Side-chain changes in an antibody Fv against a pyridoxamine 5'-phosphate oxidase N-terminal domain-containing protein

The target protein, from Actinomycetes: MTGLTDDARRLAKGRNFASLTTLRADGSPTAQVMWVDCDDEHILINTEVHRLKYRHMRRDPRVAVLIIDQENPYSYAEIRGEVVEFILGPPARAHIDELSEKYFGRPYIAEQIESERVICRIRPATAPAGKTTA

The starting Fv: VH: QVQLVQSGAEVKKPGASVKVSCKASGYDFTRKYIHWVRQAPGQGLEWMGRIFPGVGVTKYAPRLQDRVTMTRDTSTSTVYMELSSLRSEDTAVYYCARLEIDLRLGSVTFRYWGQGTTVTVSS VL: DVVMTQSPLSLPVTLGQPASISCKSSQSLLYSNGDNYLNWFQQRPGQSPRRLIYKASNRDSGVPDRFSGSGSGTDFTLKISRVEAEDVGVYYCMQNYQDPYTFGQGTRLEIK

Modelled complex:
Amino acid sequence: MTGLTDDARRLAKGRNFASLTTLRADGSPTAQVMWVDCDDEHILINTEVHRLKYRHMRRDPRVAVLIIDQENPYSYAEIRGEVVEFILGPPARAHIDELSEKYFGRPYIAEQIESERVICRIRPATAPAGKTTA
Amino acid sequence: QVQLVQSGAEVKKPGASVKVSCKASGYDFTRKYIHWVRQAPGQGLEWMGRIFPGVGVTKYAPRLQDRVTMTRDTSTSTVYMELSSLRSEDTAVYYCARLEIDLRLGSVTFRYWGQGTTVTVSS
Amino acid sequence: DVVMTQSPLSLPVTLGQPASISCKSSQSLLYSNGDNYLNWFQQRPGQSPRRLIYKASNRDSGVPDRFSGSGSGTDFTLKISRVEAEDVGVYYCMQNYQDPYTFGQGTRLEIK
């Protein structure tokens, strides 16, 4: 089973916040609240290259993304997966403007950018971990 | 399939205004910038401005900002470009175009264009 | 705004011969990741512009391999190795390095 479910895609496209879990060097998890988006097959997270979450994902691409419906907290999607691509440059800069429009109704404030924007493309797992009927 | 369909050709006198429409289909109209670009006869392409239809936020080329207004109607998925105080040099083909962020290619471009609207300003 | 300057503005070419178009930008289009944010568009008579080349040297889908782009920083070139009748039109470079995106003046390619 590959790709995003319809629920995951709907939640990622909506004005919902995500919890992004990354792995620290010692393997322990950490989580941050993030804006979220998706394309047809991937979850998209936009961050900055100086952020610890970016360094975590560069070292170990395994992530979990939990998206909770802003209007119904019992409606959620968990996406376990791996970062398969980091996209820098004008695409990432344009993407954070689109996200800012979605969440705040305005382009992203340029003065709040502290380092290069980067899109992390997250591929959902092709088979669930522990897909063993025992 | 993404489509941008523009209103028909117009003939105007100097000093008048023109309002060109661009109806979008095949995607979420509220989530992508629409740009306007024009081309005078024998001349290059000139960027006029953009609008984000979900909110209505605009940015205009400085040379045109006093005369251009861009609006949208989300119920019909249509953006409008109005140019006032027309002059003969405003004779051009006017295009709407949608900005596309292509993550697979790592590019940002005007991938989808309307068919163009010819505006002729003559006395 | 980034100023894009094309040369030549008019390019008469004999069918089957090569053509070359230069584009210069008022500032570097080279991003820290090594990509150049420069595009080439083709506009055939009576048609909307169509992208040929993105990121200076990558052909878009369906673009014949006789079209190639090169260059970096401020100096870029579009080449057509063997001009065909269908290549008649106006060619534009466009920078998408920074907002607003800007076009060159255009190069009119004609068969002489």

Antibody residues carry the prefix H: (heavy chain) or L: (light chain) and are numbered sequentially along each chain; target residues have no prefix. All structures and binding outcomes here are computed, and none has been checked by experiment.

The site follows a helical stretch running from Pro90, Pro91 and Ala94 to the acidic Asp97, Glu98 and Glu101. In the starting model, CDR-L1 lies at the proline end, while CDR-H3 covers the middle and reaches the strand residues Leu44 and Ile87. CDR-H1 and CDR-H2 face the acidic end, where H:Lys32 forms a salt bridge with Glu98. Each variant is built from and compared with the reference, the best design so far.

The first variant, L:Y37W in CDR-L1, leaves predicted affinity about level, so the reference stands. Tryptophan rests against Pro90 and Pro91 as tyrosine does. Elsewhere, H:Val57 gains contact with Pro107 and H:Val108 with Pro90, while L:Tyr31 loses Pro90. The larger ring seems tolerated, with no net benefit.

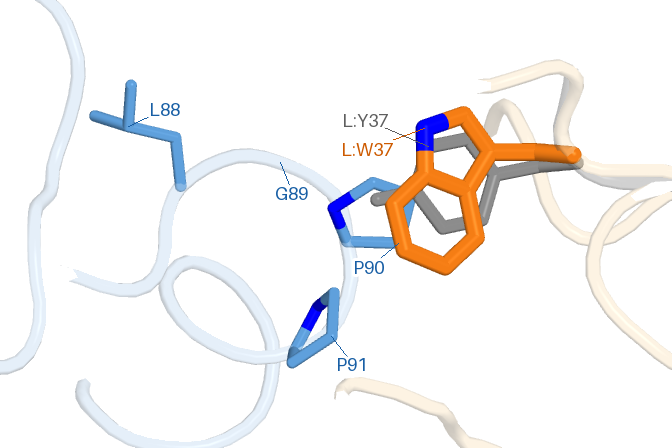
L:Y37W beside Pro90 and Pro91, with the old side chain in gray, the new one in orange and target residues in blue. These views use one predicted model apiece and draw its polar contacts as dashes; the discussion ignores those that don't recur across predictions.

With H:V55S in CDR-H2, predicted affinity rises sharply. Valine only lies against Gly105; serine keeps that contact and adds a hydrogen bond to Glu101. A small hydroxyl donor probably suits this carboxylate better than a hydrocarbon does. This variant becomes the reference.

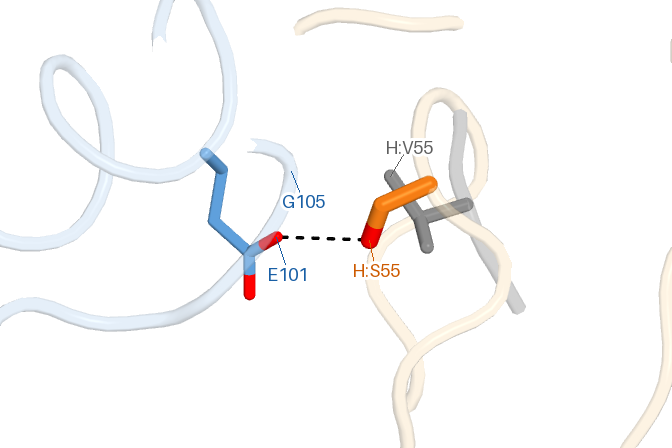
H:V55S with Glu101 and Gly105.

Combining H:G54S and H:S55T gives a much poorer predicted binder. Position 54 has no steady target contact either way, and threonine keeps serine's contacts with Glu101 and Gly105, so the contacts do not explain the loss. The loop may need glycine's backbone freedom or an unbranched residue at 55.

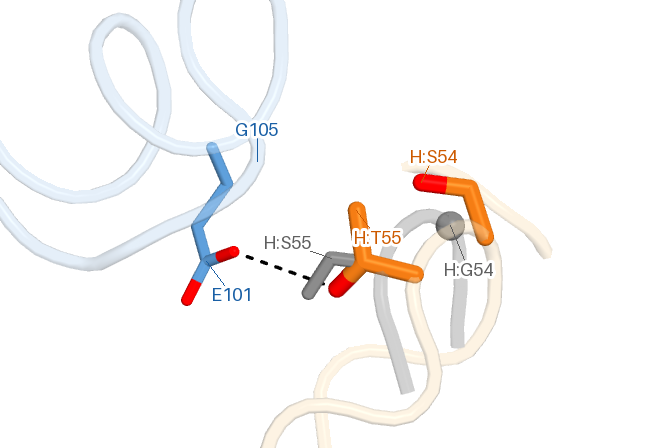
H:G54S and H:S55T with Glu101 and Gly105.

The CDR-H1 pair H:R31A and H:Y33N underperforms by a wide margin in silico. In the reference, H:Arg31 hydrogen-bonds to the Lys13 backbone and lies against Lys102 despite their like charges; alanine merely grazes Glu98. H:Tyr33 covers Glu98 and Glu101 and hydrogen-bonds to the latter, whereas the shorter asparagine holds no steady contact. Either loss could be responsible.

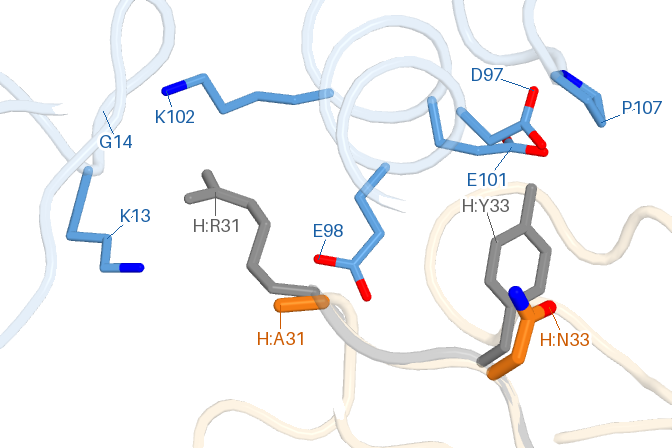
H:R31A and H:Y33N with Lys13, Glu98, Glu101 and Lys102.

When L:Y37F accompanies L:N96D, predicted affinity falls steeply. L:Tyr37 normally sits on Pro90 and Pro91, and L:Asn96 in CDR-L3 brushes Pro90. The variant cannot be placed reliably on the target, so the missing hydroxyl and the new charge near a nonpolar patch are only possible causes.

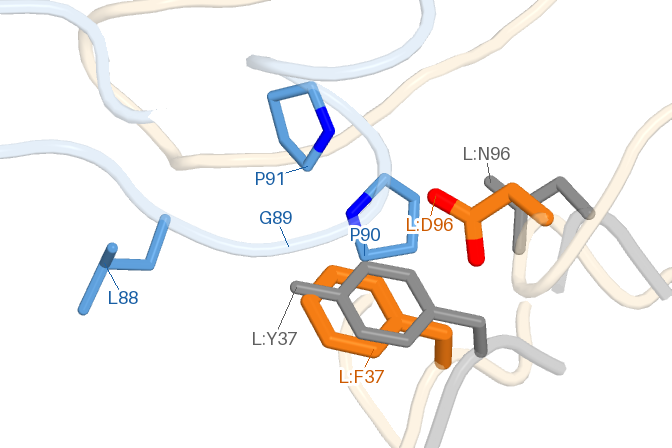
L:Y37F and L:N96D with the target segment from Leu88 to Pro91.

H:F52N, in CDR-H2, makes a far poorer predicted binder. The phenylalanine ring lies against Glu101, and with asparagine the model finds no dependable binding arrangement. A small amide probably cannot replace the ring's packing surface.

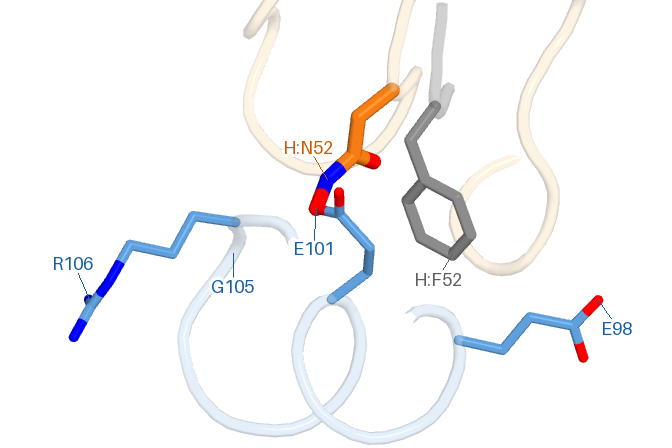
H:F52N with Glu98, Glu101, Gly105 and Arg106.

At the same position, H:F52K also underperforms heavily in silico. Lysine might in principle pair with Glu101, but the modeled complex is uncertain. Together, the two replacements suggest that the ring's shape matters more here than polarity or complementary charge.

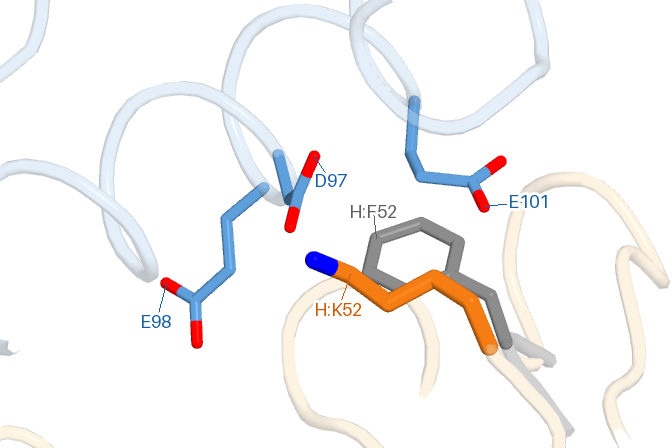
H:F52K laid onto the reference pose, with Asp97, Glu98 and Glu101.

With H:I101R and L:N96W, predicted affinity drops far below the reference. H:Ile101 in CDR-H3 nestles among Pro91, Ala94, His95 and Glu98, while L:Asn96 only skims Pro90. The new contacts cannot be assigned reliably, though either larger side chain could crowd the interface.

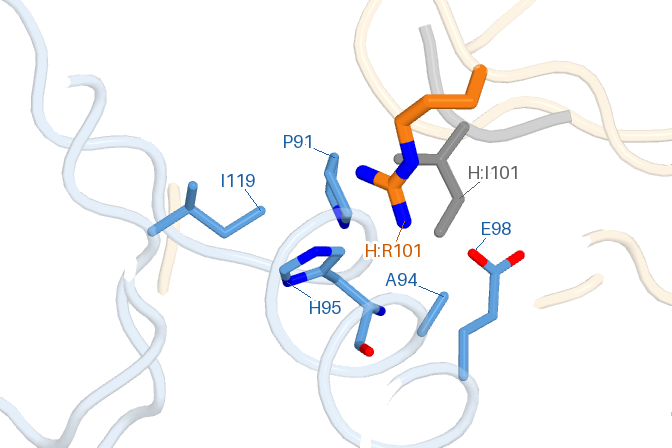
H:I101R laid onto the reference pose, with Pro91, Ala94, His95 and Glu98.

The variant carrying H:G106M in CDR-H3 and L:Y97L in CDR-L3 is a poorer predicted binder. Glycine scarcely reaches Pro91, whereas methionine lies against Glu85 and Ile87; light-chain position 97 stays at the edge of Pro90. The added contacts do not account for the decline, which might reflect altered loop shape or the lost tyrosine ring.

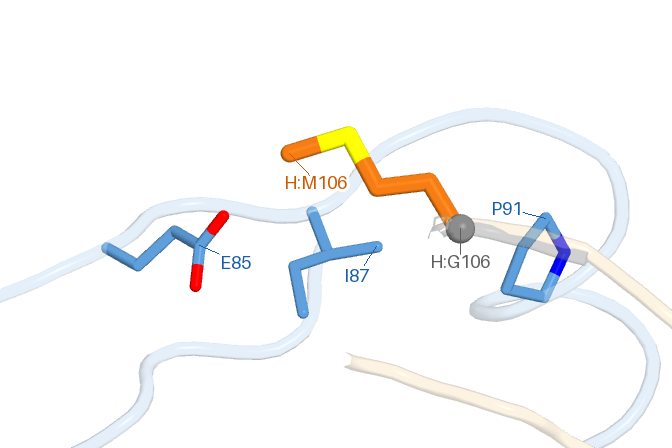
H:G106M with Glu85, Ile87 and Pro91.

Pairing H:Y33N with H:V57W lowers predicted affinity greatly. The changes remove the tyrosine that engages Glu98 and Glu101, and put a bulky ring where valine lightly touches Glu101 and the Gly105 to Pro107 loop. No trustworthy placement emerges, and the two effects cannot be separated.

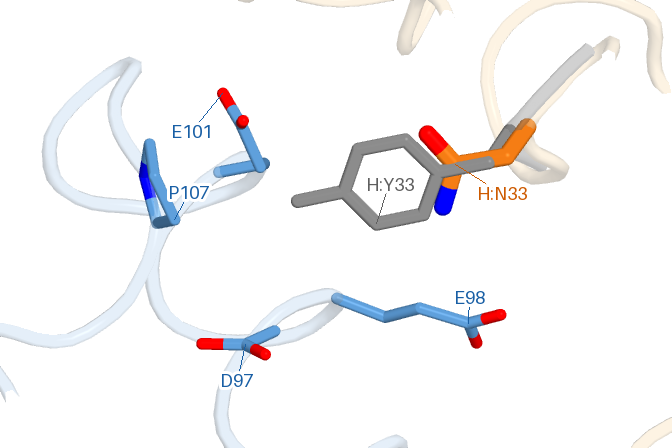
H:Y33N laid onto the reference pose, with Asp97, Glu98, Glu101 and Pro107.

In CDR-H3, H:I101E with H:L103I strongly underperforms in silico. In the reference, H:Ile101 sits on the helix and H:Leu103 meets Leu44, Ile87 and Arg121. The variant's position is unresolved, but glutamate would plausibly be repelled by Glu98, and isoleucine's different branching might fit the strands less well.

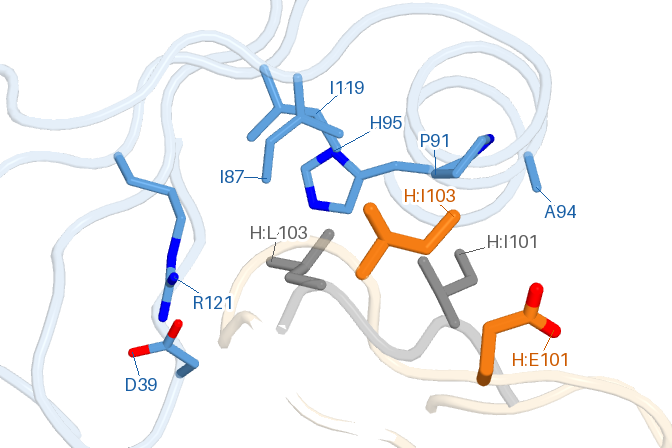
H:I101E and H:L103I laid onto the reference pose, with Ile87, Pro91, Ala94, His95 and Arg121.

H:S55L alone yields a much poorer predicted binder. Leucine cannot make serine's hydrogen bond to Glu101 and may be too large beside Gly105. Its contacts are uncertain, but the result agrees with the earlier preference for serine over valine.

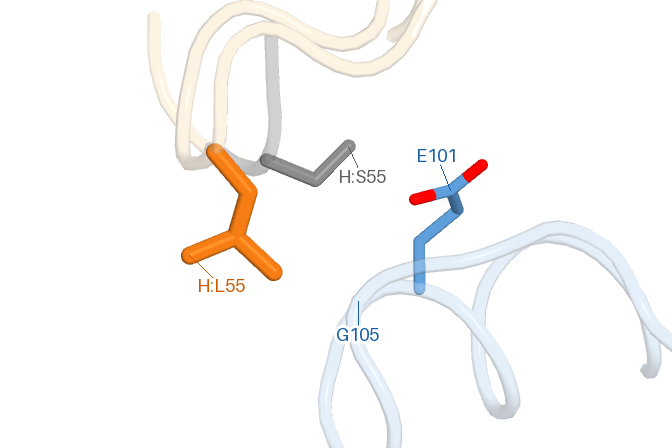
H:S55L with Glu101 and Gly105.

Introducing H:Y33K and H:S55N together brings a large fall in predicted affinity. Both original residues hydrogen-bond to Glu101. Their replacements can also donate hydrogen bonds, yet no convincing complex forms in the model, which suggests that reach and shape matter too.

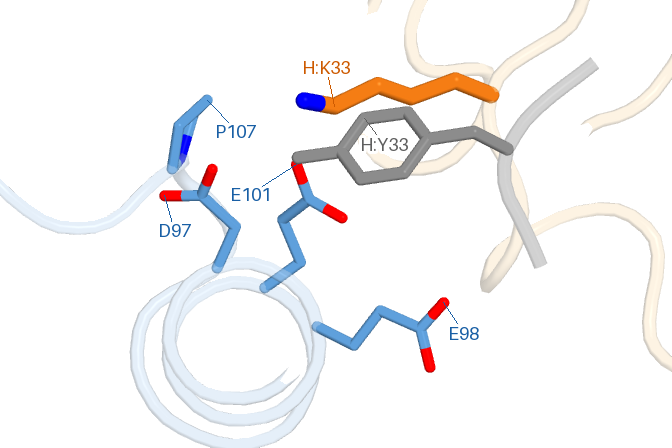
H:Y33K with Asp97, Glu98, Glu101 and Pro107.

The combination of H:V57S and H:E100D far outperforms the reference in silico. Where valine makes only glancing contacts, H:Ser57 hydrogen-bonds to Glu101. Position 100 in CDR-H3 has no steady target contact with either acid. The new bond is an attractive explanation, although an indirect contribution from H:Asp100 cannot be excluded. Both changes are carried forward.

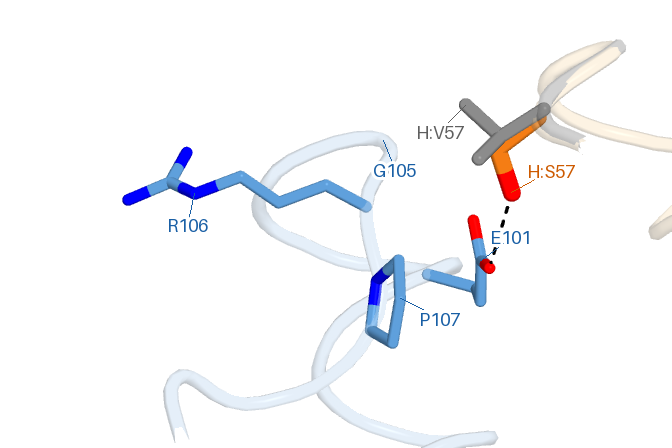
H:V57S with Glu101, Gly105, Arg106 and Pro107.

On this background, H:Y33K plus L:S32N is a far poorer predicted binder. Lysine forms a salt bridge with Asp97 but gives up tyrosine's hold on Glu98 and Glu101, while L:Asn32 preserves serine's hydrogen bond to Glu116. H:Lys32 and H:Phe52 gain some packing, but H:Ser57 loses its bond to Glu101 and H:Val108 leaves Ala94. The new ion pair apparently does not repay these losses, though neither change is tested alone.

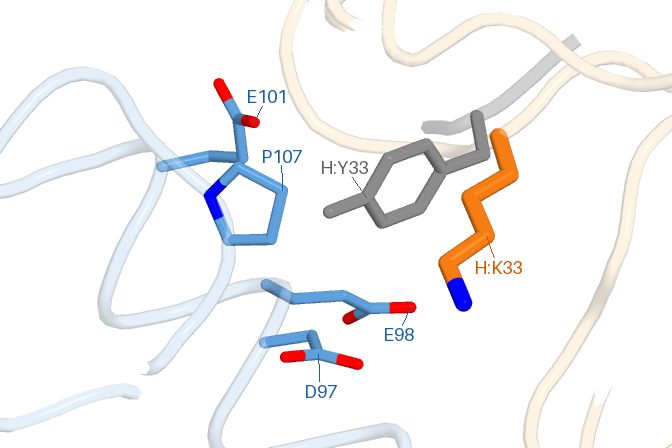
H:Y33K shown with Asp97, Glu98, Glu101 and Pro107.

With H:T109S in CDR-H3 and L:N96S in CDR-L3, predicted affinity rises. Local contacts hardly change: position 109 has no steady partner on the target, and position 96 still just reaches Pro90. Elsewhere, H:Arg31 gains a salt bridge with Asp37, H:Leu103 meets Ile119, and L:Tyr31 hydrogen-bonds to the Gly89 backbone, while L:Ser32 loses its bond to Glu116. The smaller side chains may let the loops settle differently. Both changes enter the reference.

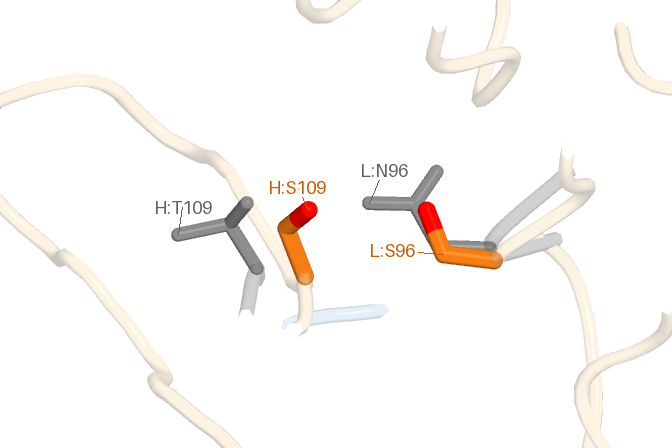
H:T109S and L:N96S, with no target residue close enough to be drawn.

The variant with H:S55E and L:Y97K underperforms in silico. Glutamate keeps the Gly105 contact but loses the hydrogen bond to Glu101, and probably repels that carboxylate. Lysine, like tyrosine, only brushes Pro90. H:Arg31 also shifts from Lys13 and Asp37 to Lys102, forfeiting its salt bridge. Neither change is kept.

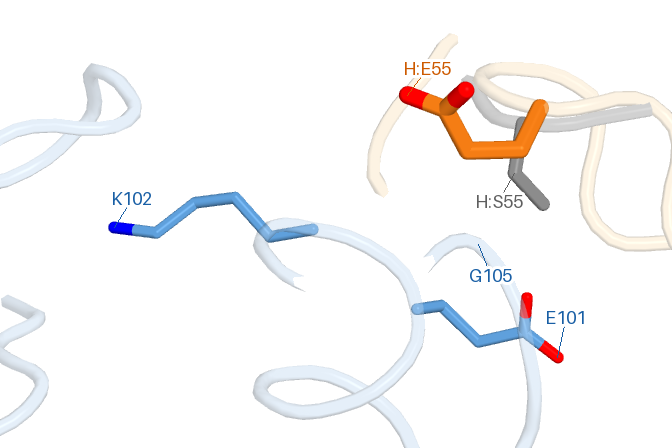
H:S55E with Glu101, Lys102 and Gly105.

The best design overall carries H:V55S, H:V57S, H:E100D, H:T109S and L:N96S. It is a far better predicted binder than the start, and its interface is modeled with confidence.

Its sequence: VH: QVQLVQSGAEVKKPGASVKVSCKASGYDFTRKYIHWVRQAPGQGLEWMGRIFPGSGSTKYAPRLQDRVTMTRDTSTSTVYMELSSLRSEDTAVYYCARLDIDLRLGSVSFRYWGQGTTVTVSS VL: DVVMTQSPLSLPVTLGQPASISCKSSQSLLYSNGDNYLNWFQQRPGQSPRRLIYKASNRDSGVPDRFSGSGSGTDFTLKISRVEAEDVGVYYCMQSYQDPYTFGQGTRLEIK

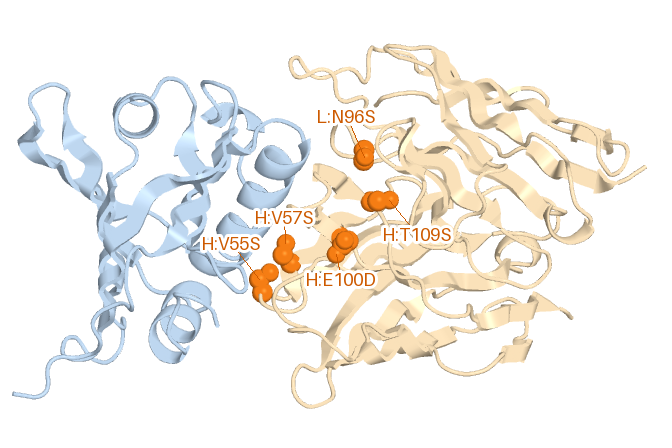
The whole final complex, with the target in pale blue, the Fv in pale orange and side chains that differ from the start as orange spheres.

The predictions favor a binder that surrounds Glu101 with neutral hydroxyl donors, from H:Tyr33 and the small H:Ser55 and H:Ser57, with the aromatic H:Phe52 alongside. Positive side chains find partners at H:Lys32, opposite Glu98, and H:Arg31, opposite Asp37. The less polar part of the site takes aliphatic residues: H:Ile101 and H:Val108 on the helix, and H:Leu103 against Leu44, Ile87 and Ile119. Aromatic rings at L:Tyr31 and L:Tyr37 cover the proline end, and serines at H:109 and L:96 are favored as a pair.

The models argue against replacing the rings at H:33 and H:52 with asparagine or lysine, even beside acidic residues, and against hydrophobic side chains at H:55. They also disfavor an acid at H:55, a charge at H:101, bulk or negative charge at L:96, and loss of the glycines at H:54 and H:106. These last cautions, like the one for H:33, rest on paired changes and are less certain.